# Side-chain substitutions in a minibinder against a Streptomyces PIN domain protein

Target, a PIN domain-containing protein from Streptomyces: MWRPFVGTTDRPDSVYLDTNCFVDWAQGTHCHREAESMLRAGRAGHVRLFTSTLTLAEARGTSASEHRLRIRTLLQEPYITLVDVTRRVGLLANDLTADRPKIKGADAVHLACACFAGAEVFMTRNFRDFSPGDTYKGVLLRTPFEFGGEGIFPESDIG

Starting minibinder, 88 residues: MKELVEKLRKKNGRADIPLENGGKLKLAILYMPADPYADEDDDDAKPYYVAFVFIRDKDGLLKDTIQIQESSDIDELVEALEKIIAEQ

Modelled complex:
Amino acid sequence: MWRPFVGTTDRPDSVYLDTNCFVDWAQGTHCHREAESMLRAGRAGHVRLFTSTLTLAEARGTSASEHRLRIRTLLQEPYITLVDVTRRVGLLANDLTADRPKIKGADAVHLACACFAGAEVFMTRNFRDFSPGDTYKGVLLRTPFEFGGEGIFPESDIG
Amino acid sequence: MKELVEKLRKKNGRADIPLENGGKLKLAILYMPADPYADEDDDDAKPYYVAFVFIRDKDGLLKDTIQIQESSDIDELVEALEKIIAEQ
């Protein structure tokens, strides 16, 4: 027997992290604590983590090149899946912007990638263009948050 | 199963399916309509579905993640999903 899924939880099955999540993690700024929490949960097997090859193109940081290297190295970890920006991703991003004009350009591509990953949550701090709590094709748009308050993930090198 | 998949594709929805082993299968459907501007022999000229399956064990750890891509045949998608459930 099946039942409808209620997608508002602090323990989602999967989370798509936009570029800022990785930049903040590397720099120790803004949502770095939430990003680190999610990365630890993903490494421990409690949540499937996604981002995209667009993140590889965008991840620059505002400081020395060592932050860029940290991010690129992290994105090679097996617990993070990178969604390719395919032709179908591009088509969906175009439709998305037509439906929601504030979500455009790279933002639309990130959300389209989250859709093609089947991500339950799209985690972003870009509240100017994304409406927290809104959904798109089954993907819940959320502000950065810590994974389910487990506290069972020891401090360790996540990448 | 088919009735569930039809509901989920209309809303790009998600559903939980409890497993006999105490775990859970979480199903998500992405529906992509045909591109009206694609050439007739382009793959994008037809709608397609993607099913995402996340399997958690009884302890809540992700055991498996499966992506099933079907271009147009919902019956084949349903058959694949039923096989995955039976294998748990």

The site ran from the target's N-terminal loop, across the loops around Asp13 and Gly45, to a helical patch bearing Arg87, Arg88 and Phe116. All structures and binding effects described here were computed, and none was measured. Each variant was built on and compared with the template, the best design up to that point.

## Leu30Ile + Leu62Lys

With Leu30Ile + Leu62Lys, the binder was predicted to bind far less tightly. Its strand residue Leu30 had rested against target Cys115, Phe116 and Lys137, and its loop residue Leu62 against target Val47 and Arg48. The variant could not be placed reliably, leaving the cause open.

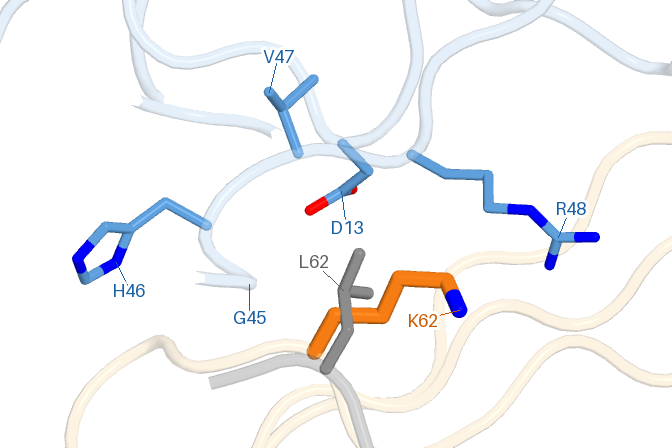
Leu62Lys beside target Gly45, Val47 and Arg48, with the old side chain gray, the new one orange and target residues blue. These views use one predicted model apiece and draw its polar contacts as dashes; a bond that most other predictions lack is treated as absent in the text.

## Arg56Tyr + Leu62Met

When Arg56Tyr + Leu62Met was modeled, the complex was destabilized. Binder Arg56 had formed a salt bridge with target Asp13, which tyrosine cannot do. The binding geometry was uncertain, however, and methionine may also have contributed.

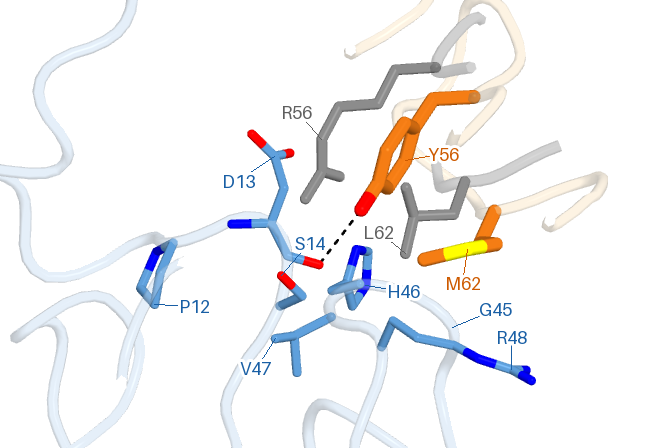
Arg56Tyr + Leu62Met near target Asp13, His46 and Val47.

## Arg14Lys + Lys24Arg

Arg14Lys + Lys24Arg seemed unfavorable to predicted binding. Binder Arg14 had hydrogen-bonded to the target backbone at Gly118, Ala119 and Gly138, a network that lysine's single amino group would struggle to reproduce. No dependable structure emerged to test this inference.

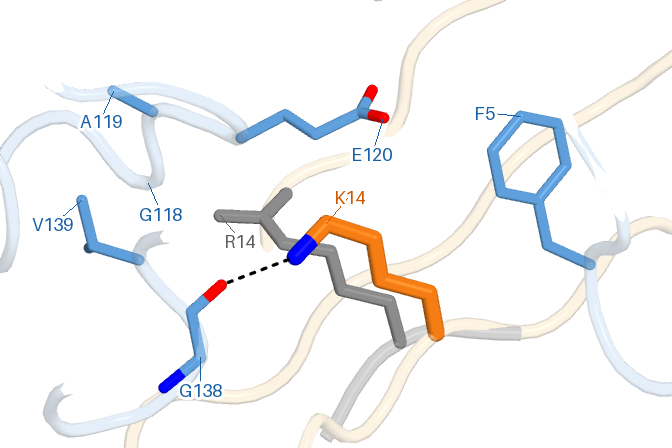
Arg14Lys near target Gly118, Ala119 and Gly138.

## Leu61Gln

With Leu61Gln, predicted binding was about as tight as before, and the template was kept. Leucine in this binder loop had lain against target Gly45, whereas glutamine only grazed target His46, suggesting a peripheral position.

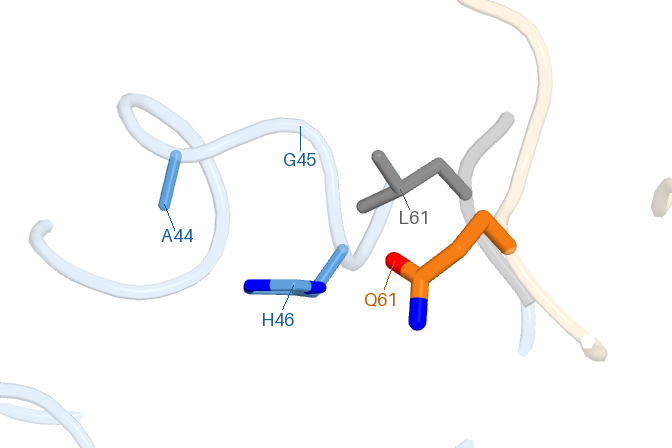
Leu61Gln beside target Gly45 and His46.

## Lys24Arg

When Lys24Arg was modeled alone, the complex was stabilized, and this variant became the template. The binder's strand lysine had sat near target Arg3, whereas arginine made no persistent target contact. Since both are positive, any relief of repulsion presumably came from placement. The result also implicated Arg14Lys in the earlier pair.

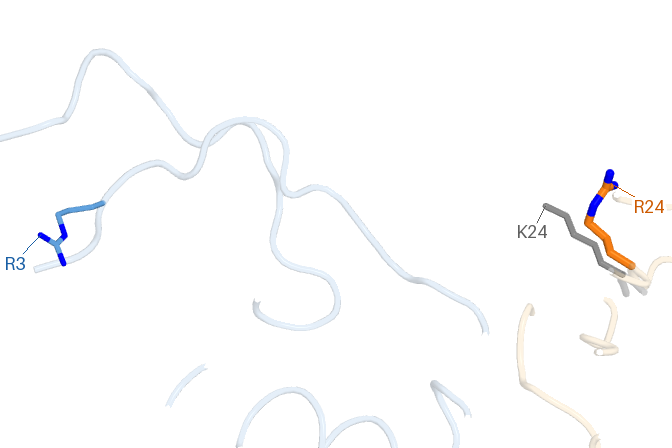
Lys24Arg with target Arg3.

## Leu30Ile

Leu30Ile alone appeared highly unfavorable to predicted binding, and the binder again had no reliable placement. Isoleucine is as hydrophobic as leucine but branches nearer the backbone, so the pocket at target Cys115 and Phe116 probably selected for shape.

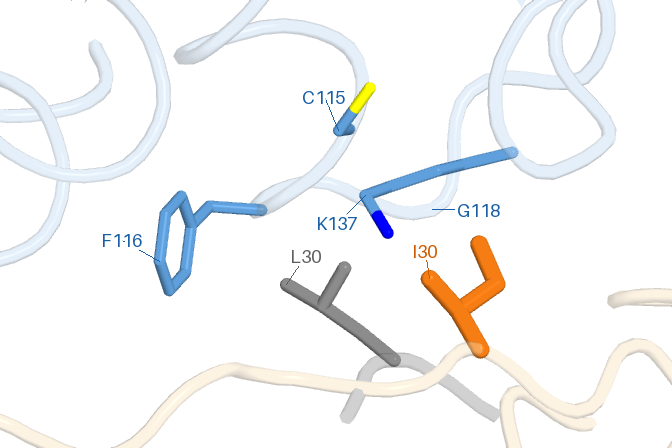
Leu30Ile near target Cys115, Phe116 and Lys137.

## Met32Tyr

With Met32Tyr, the binder was expected to bind less tightly. Its strand methionine had reached both Leu92 and Phe116 of the target, while tyrosine retained only Phe116. A flexible chain may have fitted between them better than a rigid ring.

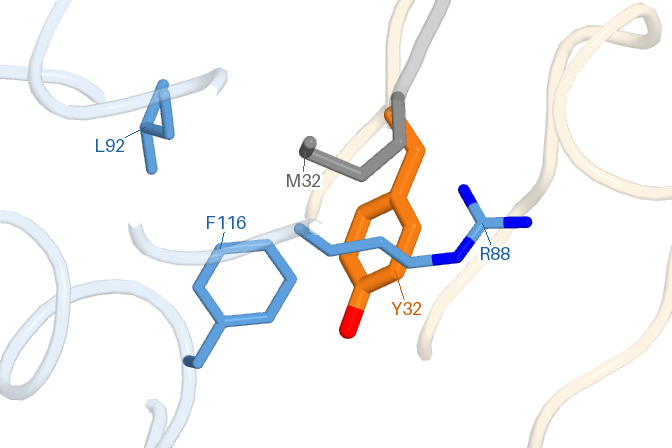
Met32Tyr near target Leu92 and Phe116.

## Asp16Ser + Asp44Leu

When Asp16Ser + Asp44Leu was modeled, the complex was stabilized, and both were carried forward. Binder Ser16 made a main-chain hydrogen bond to target Arg3, where the template's aspartate had no lasting contact. In the binder loop, Leu44 replaced a salt bridge to target Arg88 with packing against Arg87, Arg88 and Leu91. Arginine's aliphatic stem can accommodate a hydrophobic partner, although neither substitution was tested alone.

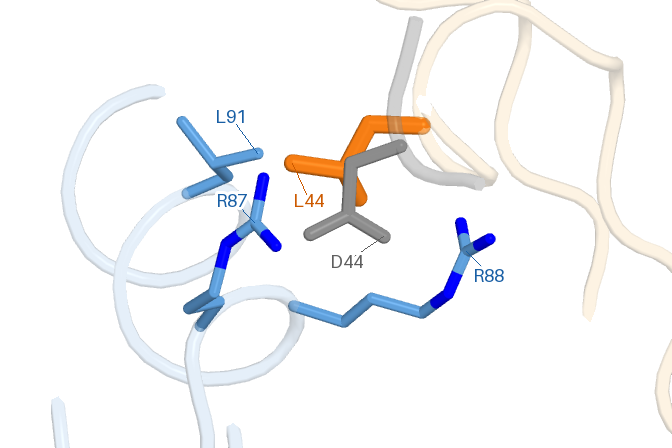
Asp44Leu beside target Arg87, Arg88 and Leu91.

## Leu4Arg + Leu30Lys

Leu4Arg + Leu30Lys seemed very unfavorable to computed binding. The binder's helical position 4 still touched target Trp2, but Lys30 left target Cys115 and Phe116 for Gly118 and the backbone of Lys137. Vacating that hydrophobic pocket was the likelier cause.

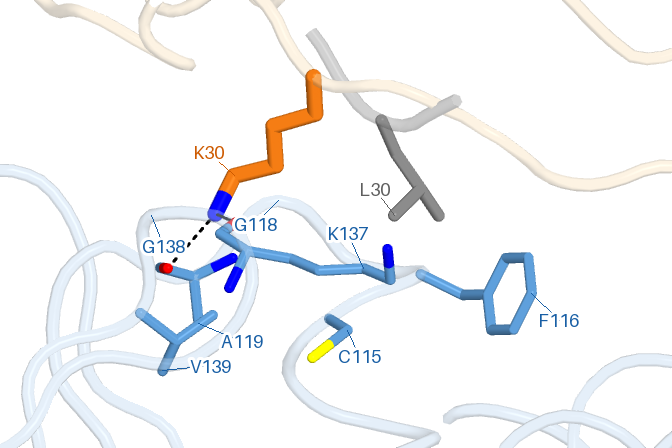
Leu30Lys near target Cys115, Phe116, Gly118 and Lys137.

## Asp42Tyr

With Asp42Tyr, predicted affinity was essentially unchanged, and the substitution was not retained. This binder loop position exchanged its salt bridge with target Arg87 for a hydrogen bond and packing with the same residue, apparently an even trade.

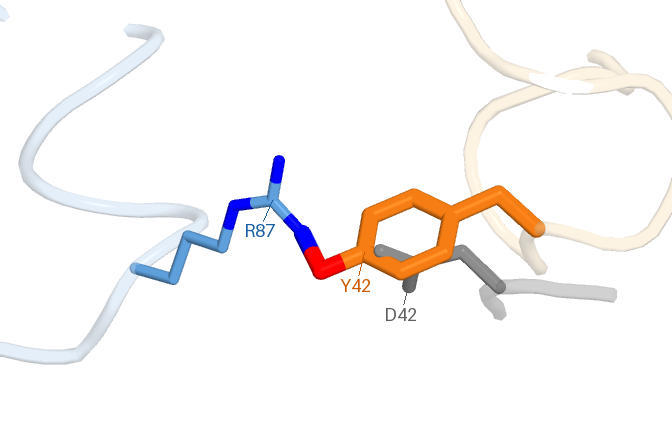
Asp42Tyr beside target Arg87.

## Leu30Val + Thr65Trp

When Leu30Val + Thr65Trp was modeled, the complex was greatly destabilized. The shorter binder Val30 kept target Lys137 but missed Cys115 and Phe116, while the binder's strand position 65 shifted its contact from target Arg48 to Phe50. The loss matched earlier results at position 30, though tryptophan's share was unresolved.

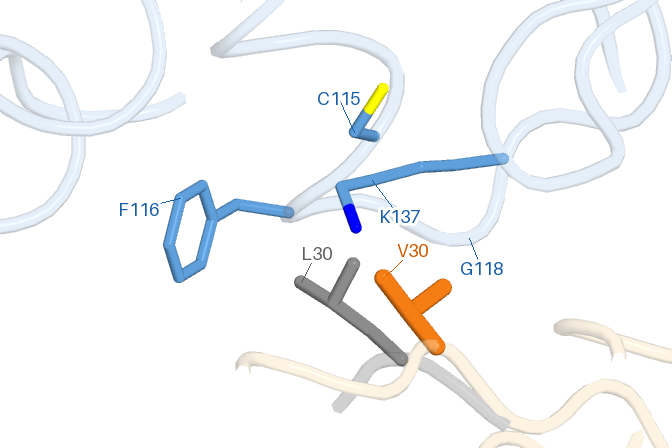
Leu30Val near target Cys115, Phe116 and Lys137.

## Leu4Gln + Arg14His

Leu4Gln + Arg14His appeared unfavorable to predicted binding. Binder Gln4 maintained contact with target Trp2. Binder His14 still bonded to target Phe5 and Gly138 but lost the hydrogen bonds to Gly118 and Ala119, plausibly because histidine lacks arginine's reach.

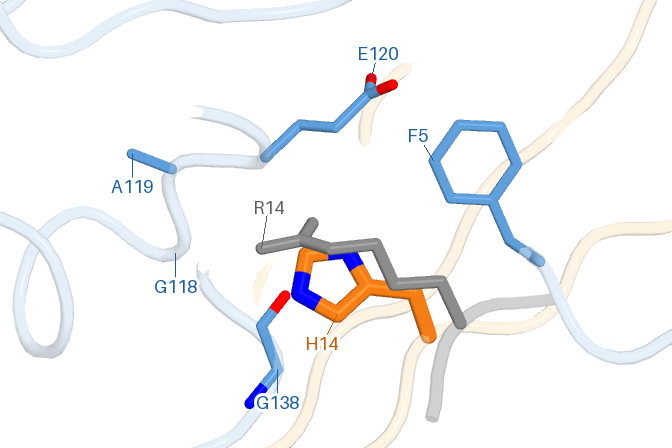
Arg14His near target Phe5, Gly118, Ala119 and Gly138.

## Lys11Asn

With Lys11Asn, the binder was predicted to bind more tightly, giving a new template. Neither residue at this position in the binder's first helix touched the target consistently. Binder Arg56 gained a hydrogen bond to the backbone of target Pro12, but the contacts did not clearly explain the improvement.

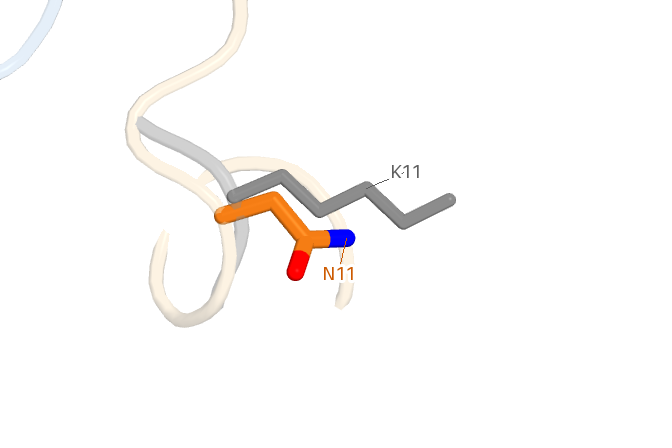
Lys11Asn, with no target residue close enough to be drawn.

## Tyr48His

When Tyr48His was modeled, the complex was strongly destabilized. The binder's strand tyrosine had lain against target Arg88 and Phe116. The smaller, more polar histidine kept only Arg88, to which it added a hydrogen bond.

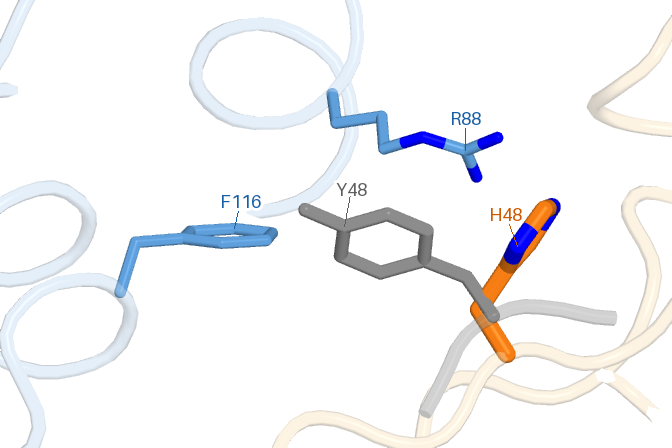
Tyr48His near target Arg88 and Phe116.

## Tyr48Met

Tyr48Met seemed inconsequential for predicted binding, and tyrosine was kept. Methionine also touched only target Arg88, so losing Phe116 could not by itself explain the histidine result. The position more probably needed a substantial nonpolar surface along the arginine.

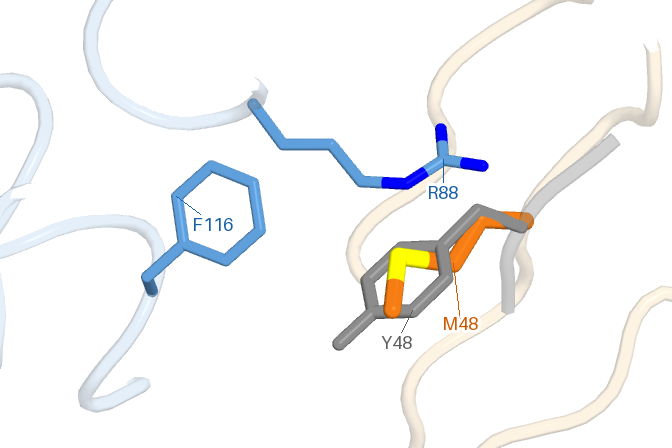
Tyr48Met near target Arg88 and Phe116.

## Ile29Leu + Phe52Asn

With Ile29Leu + Phe52Asn, predicted binding tightened, and both entered the template. Binder position 29 had no sustained target contact in either form. On the neighboring strand, Asn52 preserved phenylalanine's contacts with target Ala117 and Gly118 but replaced packing on Phe116 with a hydrogen bond to its backbone. Binder Lys26 also gained a salt bridge to target Glu120. A small amide may have suited this helix end, though the two effects were not separated.

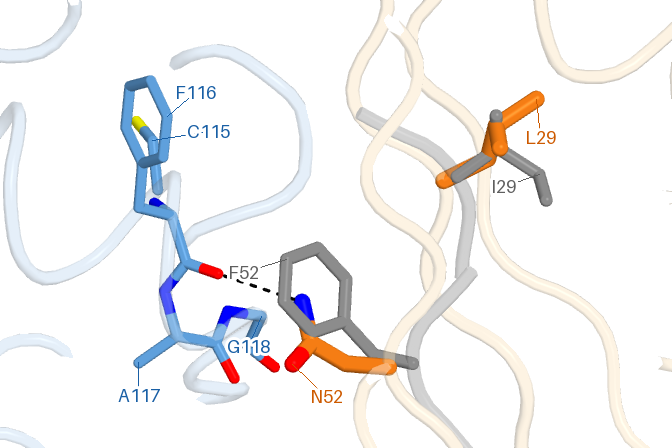
Ile29Leu + Phe52Asn near target Phe116, Ala117 and Gly118.

## Arg14Leu + Leu62Tyr

When Arg14Leu + Leu62Tyr was modeled, the complex was severely destabilized. Binder Leu14 stayed paired with target Phe5 but lost the hydrogen bonds to Gly118, Ala119 and Gly138. Binder Tyr62 kept most of leucine's contacts, including target Val47 and Arg48, making position 14 the more probable cause.

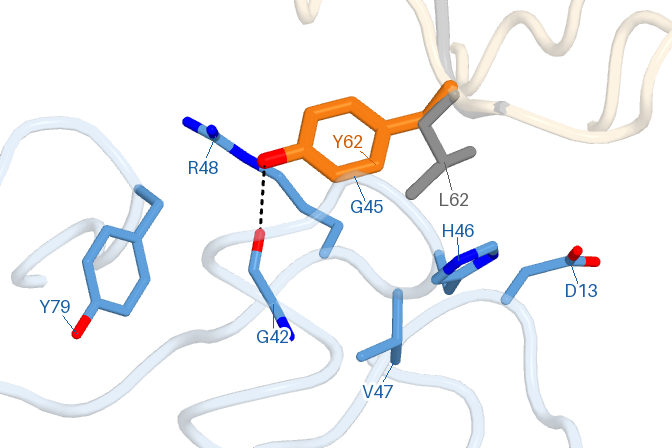
Leu62Tyr beside target Gly45, Val47 and Arg48.

## Arg56Glu

Arg56Glu appeared highly unfavorable to predicted binding. The binder's strand arginine had paired with target Asp13 and hydrogen-bonded to the backbone of His46. Glutamate lost both interactions and placed a negative charge near Asp13, probably turning attraction into repulsion.

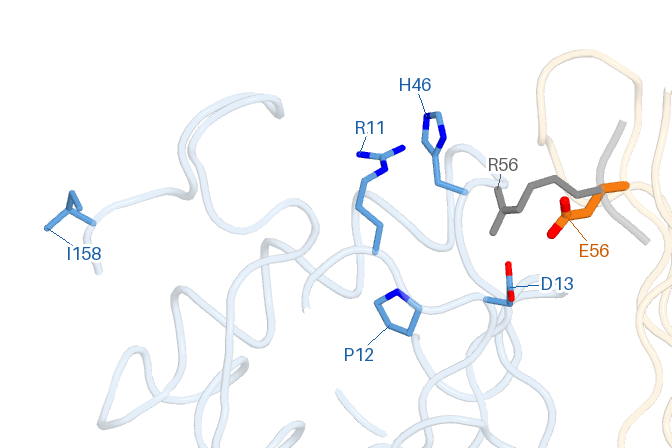
Arg56Glu near target Asp13 and His46.

## The final design

The best design carried Lys11Asn, Asp16Ser, Lys24Arg, Ile29Leu, Asp44Leu and Phe52Asn. It was predicted to bind far better than the starting binder, with a confidently modeled interface.

Final sequence: MKELVEKLRKNNGRASIPLENGGRLKLALLYMPADPYADEDDDLAKPYYVANVFIRDKDGLLKDTIQIQESSDIDELVEALEKIIAEQ

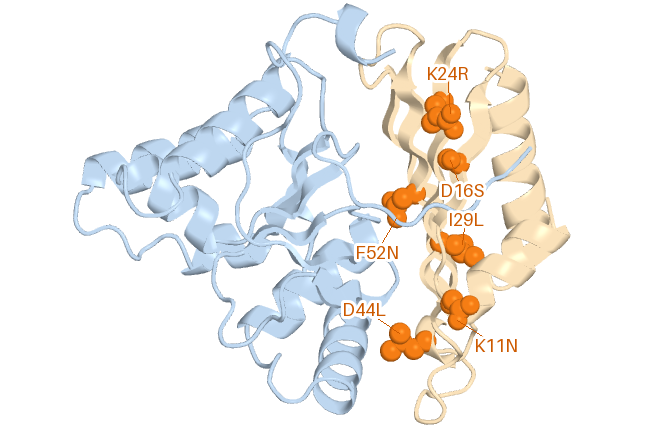
The final complex, with the target pale blue, the binder pale orange and side chains differing from the start as orange spheres.

## What the predictions favored

The predictions favored three anchors on the binder: leucine at position 30 against target Cys115 and Phe116, arginine at 14 bonding to the target backbone at Gly118, Ala119 and Gly138, and arginine at 56 opposite target Asp13. Around these, they preferred methionine to tyrosine at binder position 32 and accepted tyrosine or methionine at 48, along target Arg88.

Binder Ser16 with Leu44, and Leu29 with Asn52, were favored as pairs, suggesting a nonpolar side chain near target Leu91 and a hydrogen-bond donor at the Phe116 backbone. Arg24 and Asn11 helped without steady target contacts, while positions 42 and 61 tolerated the changes tried. The models argued against β-branched or charged residues at binder position 30, histidine at 48, an acid at 56, and any replacement at 14 that gave up arginine's reach and multiple hydrogen-bond donors.